Engineer: An exposed phenylalanine sits on a strand of our target, a putative pre-16S rRNA nuclease from Flavobacteriales.

The target sequence is: MLNKQHTKYIGIDYGKKRTGISISDHNKVISFPLDTIDTKKLMIYLEGLIPNEKIEKVIIGKPLKLNNQVHELENDIIKFIKSLKSIFPNIIIERVDERYTSKISNLIIRQSGIKQKSRMNKSIIDKISASLILESYLTMINK

The starting minibinder, our first working design, is: MDEELKKRLKKSIPTYEEAIEFFEDLINDDDEDYDEETREVAKEYKKLILKRYKKIKEAKEKLQ

Predicted complex (target, then binder):
């Protein structure tokens, strides 16, 4: 078991193509946006991140159960979790509802077909979403 | 104070500020490219992001 005084948690907003990542402080009170990466590279990224930052828990958003695309994404997440535990047997996985992160994903999809006066780097939105996922968990456990 | 914590707080502020600006632009866009539902979702997320941004700034001030 890791020395909990120096461990951190990460939050994951898992997407088909892009994944947002957030990280906590060692006191597990504050959530920070960390990175946005290609989902295909997520395992390689975490193989470096988890030992380097001494990650104890991975908090993963749970998509809303409103349509078939949500079920397919959840199946991908389950496979990802299985792979992650195979490499890091002691890692703790927690799931939290991601209602507002699903809404923001839909907003970005609608916006991408429309040219606007300012375009935002989509990676910023993805890592903010991951930070909100992690914050939701931190708020729950620190009540 | 934790130097890692200070670095993460400082680094996070521009990220939150850019996100807030994005949603403000979307909410206030005069073009009718966005429907009312899109604007309402943007308002909801801006509120969540502003709340988090305020907490980050408060934490940064405490470490000064």
């Amino acid at each position: 078991m890791l020395n909990k005084q120096h461990t951190k948690y990460i939050g994951i907003d898992y997407g088909k193509k892009r994944t947002g990542i957030s990280i906590s402080d060692h006191n597990k009170v504050i959530s920070f946006p960390l990175d946005t990466i290609d989902t295909k590279k997520l395992m390689i990224y975490l193989e470096g991140l988890i030992p380097n930052e001494k990650i104890e828990k991975v908090i993963i958003g749970k998509p809303l159960k409103l349509n078939n695309q949500v079920h397919e994404l959840e199946n991908d997440i389950i496979k990802f979790i299985k792979s992650l535990k195979s490499i890091f047997p002691n890692i703790i996985i927690e799931r939290v509802d991601e209602r507002y992160t699903s809404k923001i994903s839909n907003l970005i999809i609608r916006q991408s077909g429309i040219k606007q006066k300012s375009r935002m780097n989509k990676s910023i939105i993805d890592k903010i979403s991951a930070s909100l996922i992690l914050e939701s968990y931190l708020t729950m456990i620190n009540k | 104070m934790d130097e890692e914590l200070k670095k993460r707080l400082k680094k996070s502020i521009p990220t939150y500020e850019e996100a807030i600006e994005f949603f403000e632009d979307l909410i206030n866009d005069d073009d009718e490219d966005y429907d009312e539902e899109t604007r309402e979702v943007a308002k909801e997320y801006k509120k969540l992001i502003l709340k988090r941004y305020k907490k980050i700034k408060e934490a940064k001030e405490k470490l000064q």

How do they meet?

Analyst: The binder's two helices cover that phenylalanine, F32, its neighbor P33, and a helical target surface bearing I104, I125 and I128. Every structure and outcome here is computed, and none rests on a binding measurement.

Engineer: What do the binder substitutions E18D, D31E and E44D do?

Analyst: The modelled interface holds level. All three keep their charge. In helix 1, D18 rests against target I124 as E18 does, while the other two positions have no lasting contact either way.

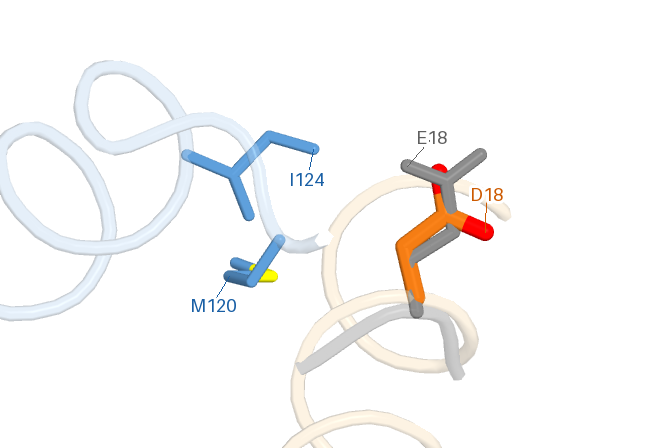
E18D near target M120 and I124, with the old side chain gray, the new one orange and target residues blue. Throughout, dashed lines are the polar contacts of just the one model drawn; the description keeps to bonds found in a majority of the models.

Engineer: And D33G, Y45F and E58A?

Analyst: There is little net change. In helix 2, F45 lacks the tyrosine hydroxyl and trades target Y100 for I128 and L132, keeping I104. Loop position 33 lets go of target I114, and position 58 stays out of contact.

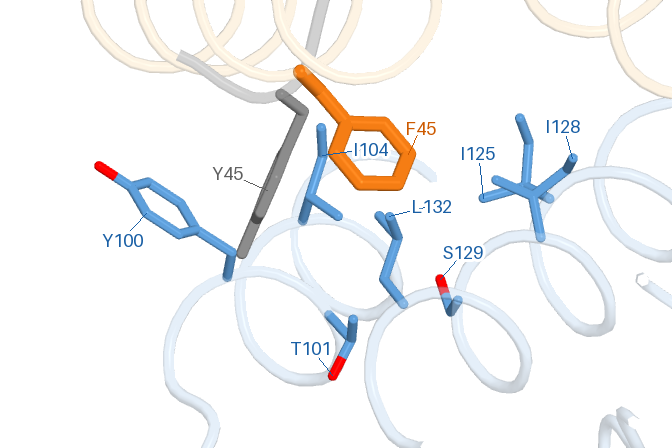
Y45F among target Y100, I104, I128 and L132.

Engineer: What about R8Y with S12I, both in helix 1?

Analyst: The modelled interface deteriorates sharply. Y8 keeps target F32 and hydrogen-bonds to the P33 backbone, but loses arginine's contact with I23 and salt bridge to E53. I12 presses on target F32 and P33, while binder L9, T15 and Y16 each lose a contact. Lost charge pairing and crowding could both contribute.

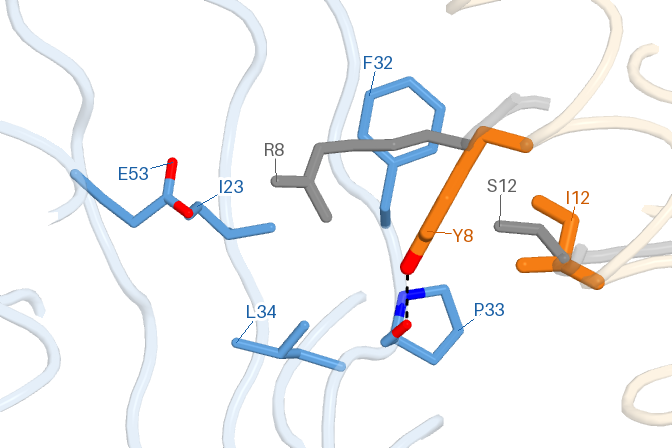
R8Y and S12I beside target I23, F32, P33 and E53.

Engineer: How do T38E and I56E fare in helix 2?

Analyst: The modelled interface deteriorates severely, and the binder has no reliable placement. In the working design, T38 hydrogen-bonds to target R110 and I56 lies against target F32. A charge beside that ring is plausibly costly, though the substitutions are not separated.

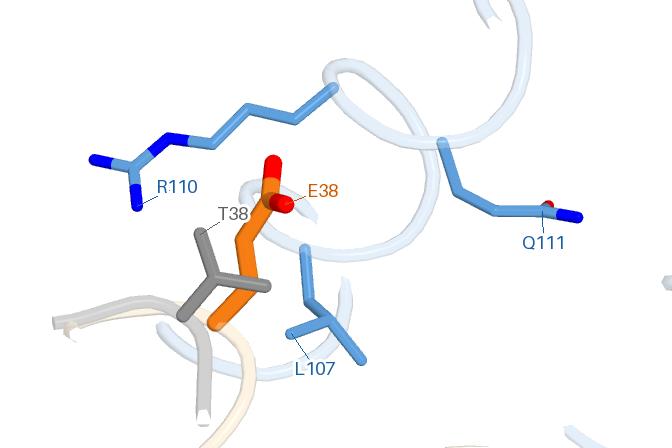
T38E, overlaid on the earlier pose, near target L107, R110 and Q111.

Engineer: Suppose T38E comes with R8K and A19P.

Analyst: The modelled interface deteriorates, although E38 pairs with target R110. The binder's new lysine loses target I23 and E53 and sits near the target's own K8, a like charge. P19 touches target M120, I124, I125 and I128, but proline may strain helix 1.

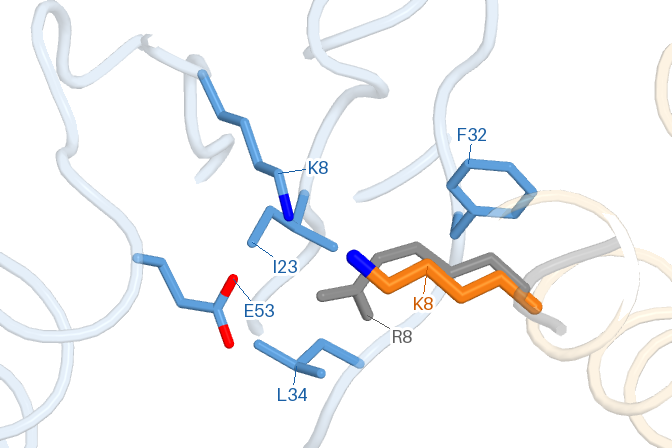
Binder R8K near target K8, I23, F32 and E53.

Engineer: What comes of D25S and D35E?

Analyst: The modelled interface is about the same. The longer E35 reaches from the loop to form a salt bridge with target R110, perhaps too exposed to water to count for much. Position 25 has no steady partner.

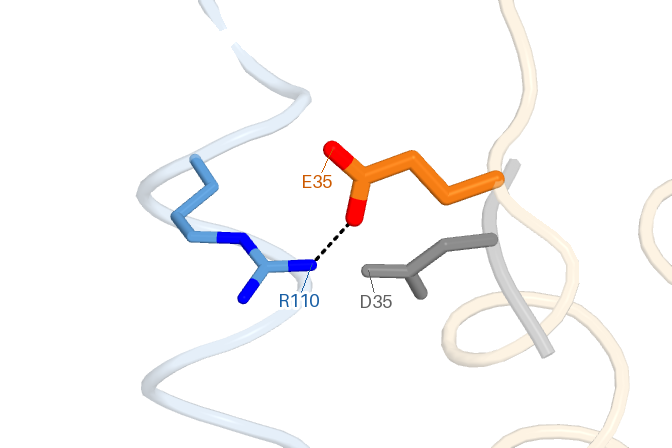
D35E beside target R110.

Engineer: And S12M with D29Y?

Analyst: Here the modelled interface deteriorates. M12 lies against target F32 and P33, which serine only grazes, and Y29 in the loop reaches target I114. These added contacts do not explain the decline.

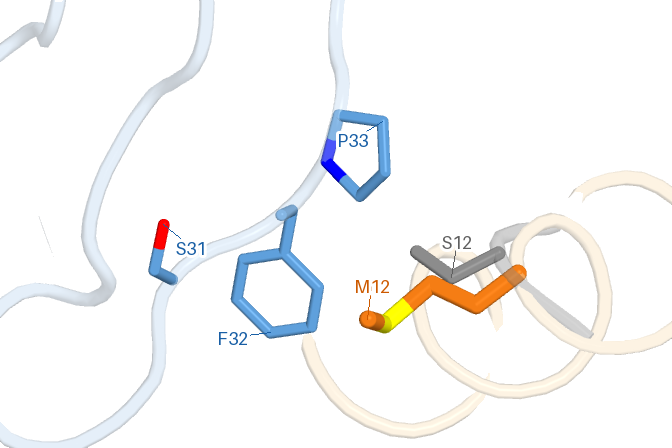
S12M beside target S31, F32 and P33.

Engineer: What happens with L9W and A19I?

Analyst: The modelled interface deteriorates markedly. W9 meets target F32 as leucine does. I19 presses on target M120, I125 and I128, where alanine hardly touches the surface, and binder F23 loses target I125. The extra bulk may keep helix 1 from settling.

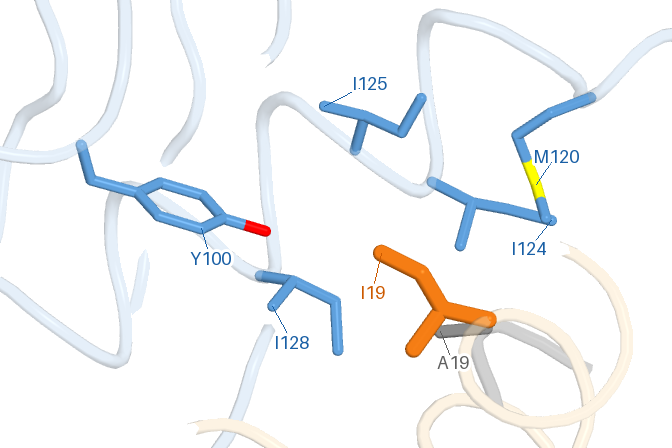
A19I among target M120, I124, I125 and I128.

Engineer: How about Y16F, D25L and I56L?

Analyst: The modelled interface improves, and this becomes the working design. In helix 1, F16 keeps target P33 and I128 but gives up a hydrogen bond to S131. L56 still covers target F32, L25 makes no steady contact, and binder E44 gains target Y100. A plain ring may suit its nonpolar neighbors, and leucine favors helices, but the credit cannot be divided.

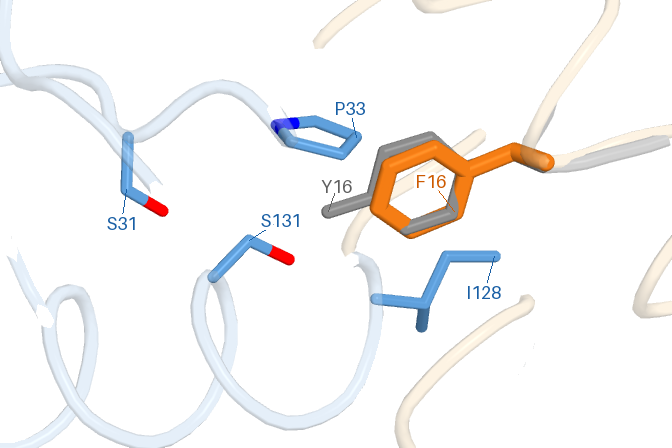
Y16F beside target P33, I128 and S131.

Engineer: From there, what do Y34W, L48N and I49E do?

Analyst: The modelled interface deteriorates greatly. W34 reaches target I114 from the loop, but in helix 2, N48 largely withdraws from target Y100, and E49 puts a carboxylate against target I128. Binder Y45 also loses its hydrogen bond to target S129. Polar groups probably fit this oily face poorly.

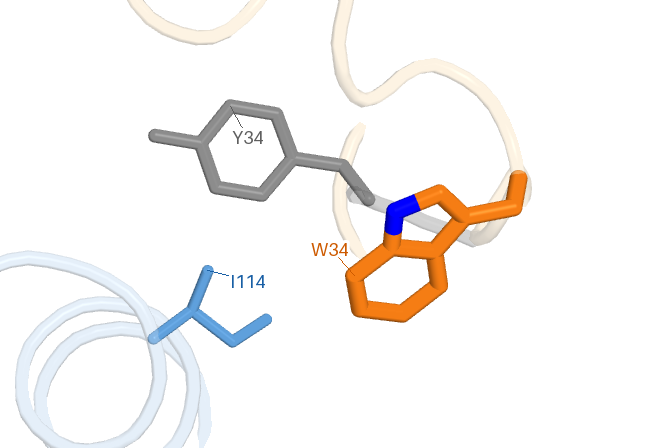
Y34W near target I114, with the old binder overlaid on the new pose.

Engineer: And E4N, F16Y and L48A?

Analyst: With those, the modelled interface deteriorates. Y16 regains the hydrogen bond to target S131, but N4 drops the salt bridge to target K8, and the short A48 no longer reaches target Y100. Any of the three could be responsible.

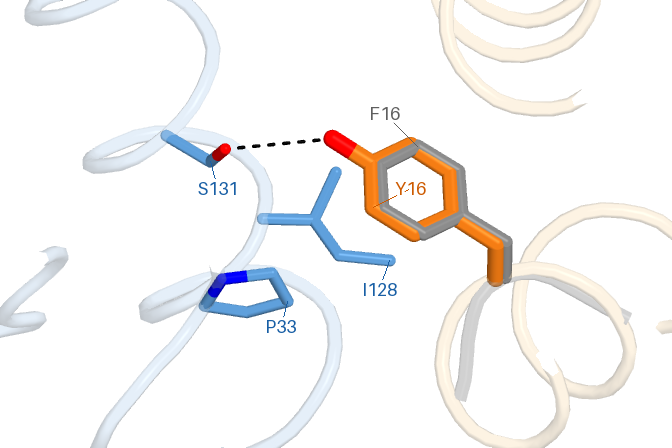
F16Y beside target P33, I128 and S131.

Engineer: What about S12A, A19L and I49K?

Analyst: The modelled interface deteriorates drastically, leaving no trustworthy arrangement to inspect. Beforehand, S12 touches target P33, I49 rests on target I128, and A19 skims the patch around I125. Bulk at 19 and charge at 49 are both reasonable suspects.

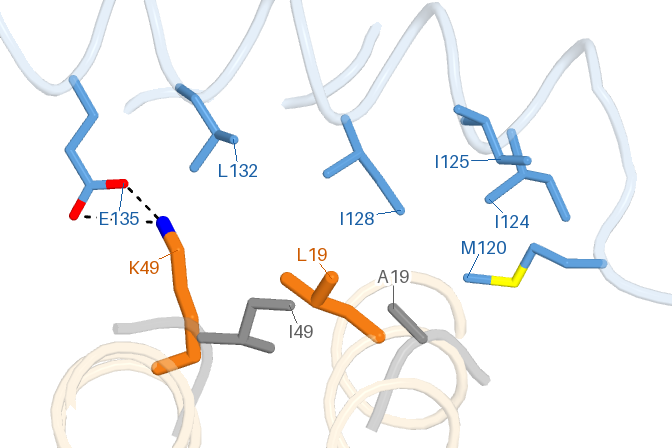
A19L and I49K near target I124, I125, I128 and L132.

Engineer: How does a design with F16I, E18S and A19Y do?

Analyst: The modelled interface deteriorates steeply, and the binder's position is uncertain. The substitutions remove the ring covering target P33 and I128, shorten a side chain touching target M120 and I124, and enlarge position 19, which may again cause crowding.

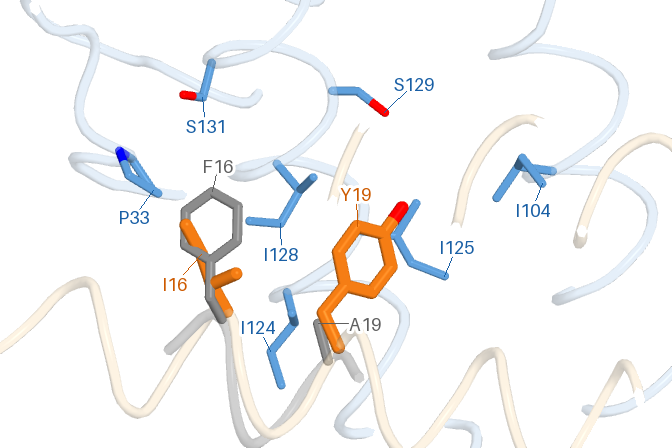
A19Y and F16I near target P33, I124, I125 and I128.

Engineer: And E4R with E44V?

Analyst: The modelled interface deteriorates. Early in helix 1, E4 pairs with target K8 while lying near target E53; R4 pairs with E53 and faces a like charge in K8. V44, in helix 2, keeps target Y100. The reversed pairing may be poorer, or valine may weaken its helix.

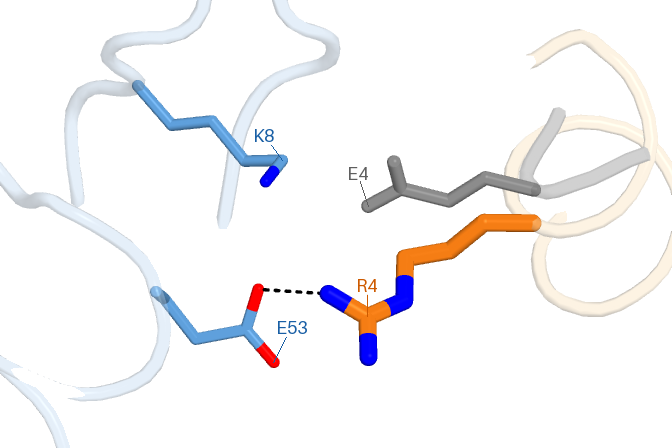
E4R beside target K8 and E53.

Engineer: What follows from D33G, Y34F and L48I?

Analyst: The modelled interface is essentially unchanged. F34 settles against target Q111 and I114, I48 adds target L132 to Y100, and position 33 has no steady partner before or after. The loop seems tolerant.

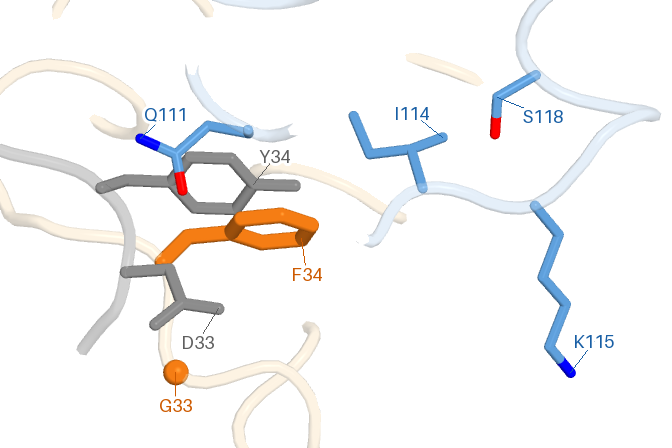
Y34F and D33G near target Q111 and I114.

Engineer: What about A19M and Y45I?

Analyst: The modelled interface deteriorates heavily. Y45 spans target Y100, I104 and L132 and hydrogen-bonds to S129, whereas I45 retains only I104. M19 contacts target M120, I125 and I128, while binder F22 and F23 both lose I125, suggesting that methionine displaces them.

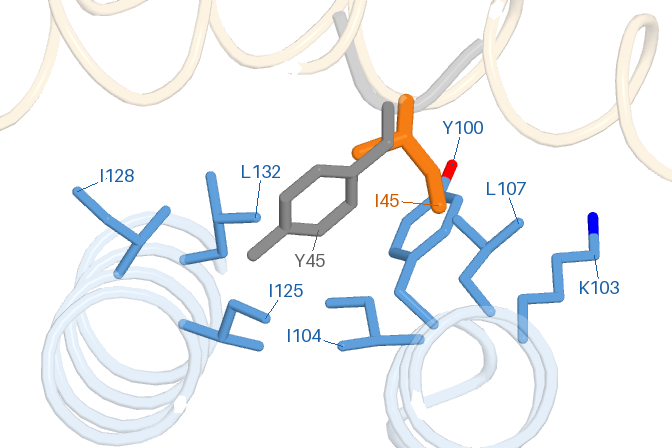
Y45I among target Y100, I104 and L132.

Engineer: And L5V with R52Q?

Analyst: The modelled interface improves, so both enter the working design. In helix 2, Q52 gives up arginine's salt bridge to target E135 but still touches it, adds L132, and hydrogen-bonds to S131 and the S31 backbone. V5, in helix 1, eases away from target F32. Binder A19 and L48 gain target I128 and L132, respectively. The compact amide may allow closer seating, though V5 could contribute too.

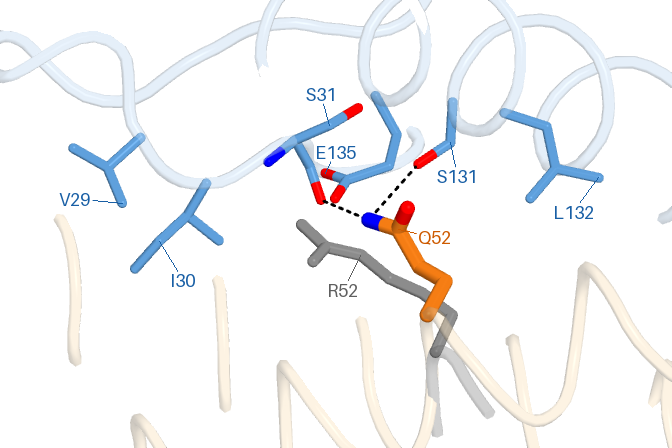
R52Q among target S31, S131, L132 and E135.

Engineer: What do V41D and Y45F do?

Analyst: The modelled interface stays about level, so neither is kept. In helix 2, D41 retains target K103 but loses I104. F45 keeps target I104 and L132, adds Y100 and loses the S129 hydrogen bond, so the ring appears to matter more than the hydroxyl.

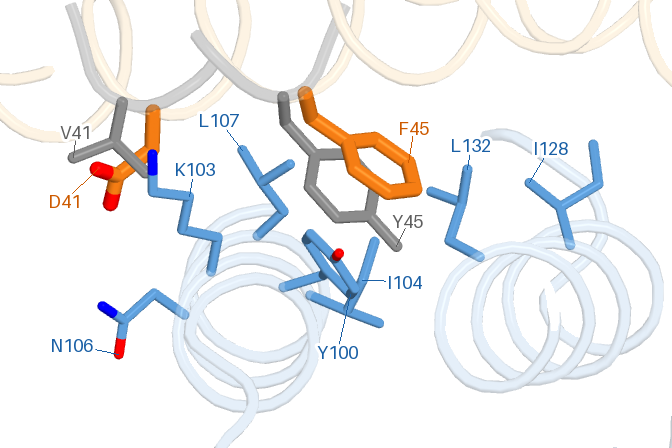
Y45F and V41D near target Y100, K103, I104 and L132.

Engineer: Which design is best overall?

Analyst: The one carrying L5V, Y16F, D25L, R52Q and I56L, whose interface is confidently predicted and greatly improved over the start: MDEEVKKRLKKSIPTFEEAIEFFELLINDDDEDYDEETREVAKEYKKLILKQYKKLKEAKEKLQ

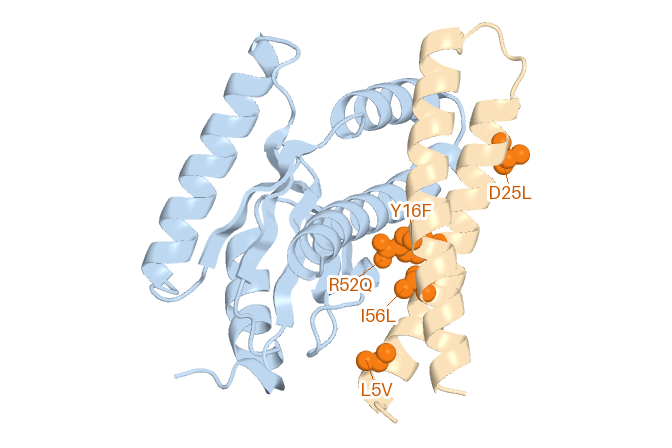
The final complex, target pale blue and binder pale orange, with side chains that differ from the start as orange spheres.

Engineer: So what does this target want from a binder?

Analyst: The predictions favor a continuous nonpolar face. Binder L9 and L56 cover target F32, binder F16 and I49 meet target I128, and binder F22 and F23 share target I125. Position 45 suits an aromatic ring, tyrosine or phenylalanine, against target I104 and L132, with leucine or isoleucine nearby at 48.

Around that face, they favor binder E4 and R8 pairing with target K8 and E53, respectively, binder K55 pairing with target E135, and a glutamine at 52 linking target S31 and S131.

They disfavor designs with larger side chains at binder positions 12 and 19, charges at 49 or 56, or a small or polar residue at 48, although each lesson is inferred from combined substitutions. Extra contacts from the loop bring no evident predicted gain.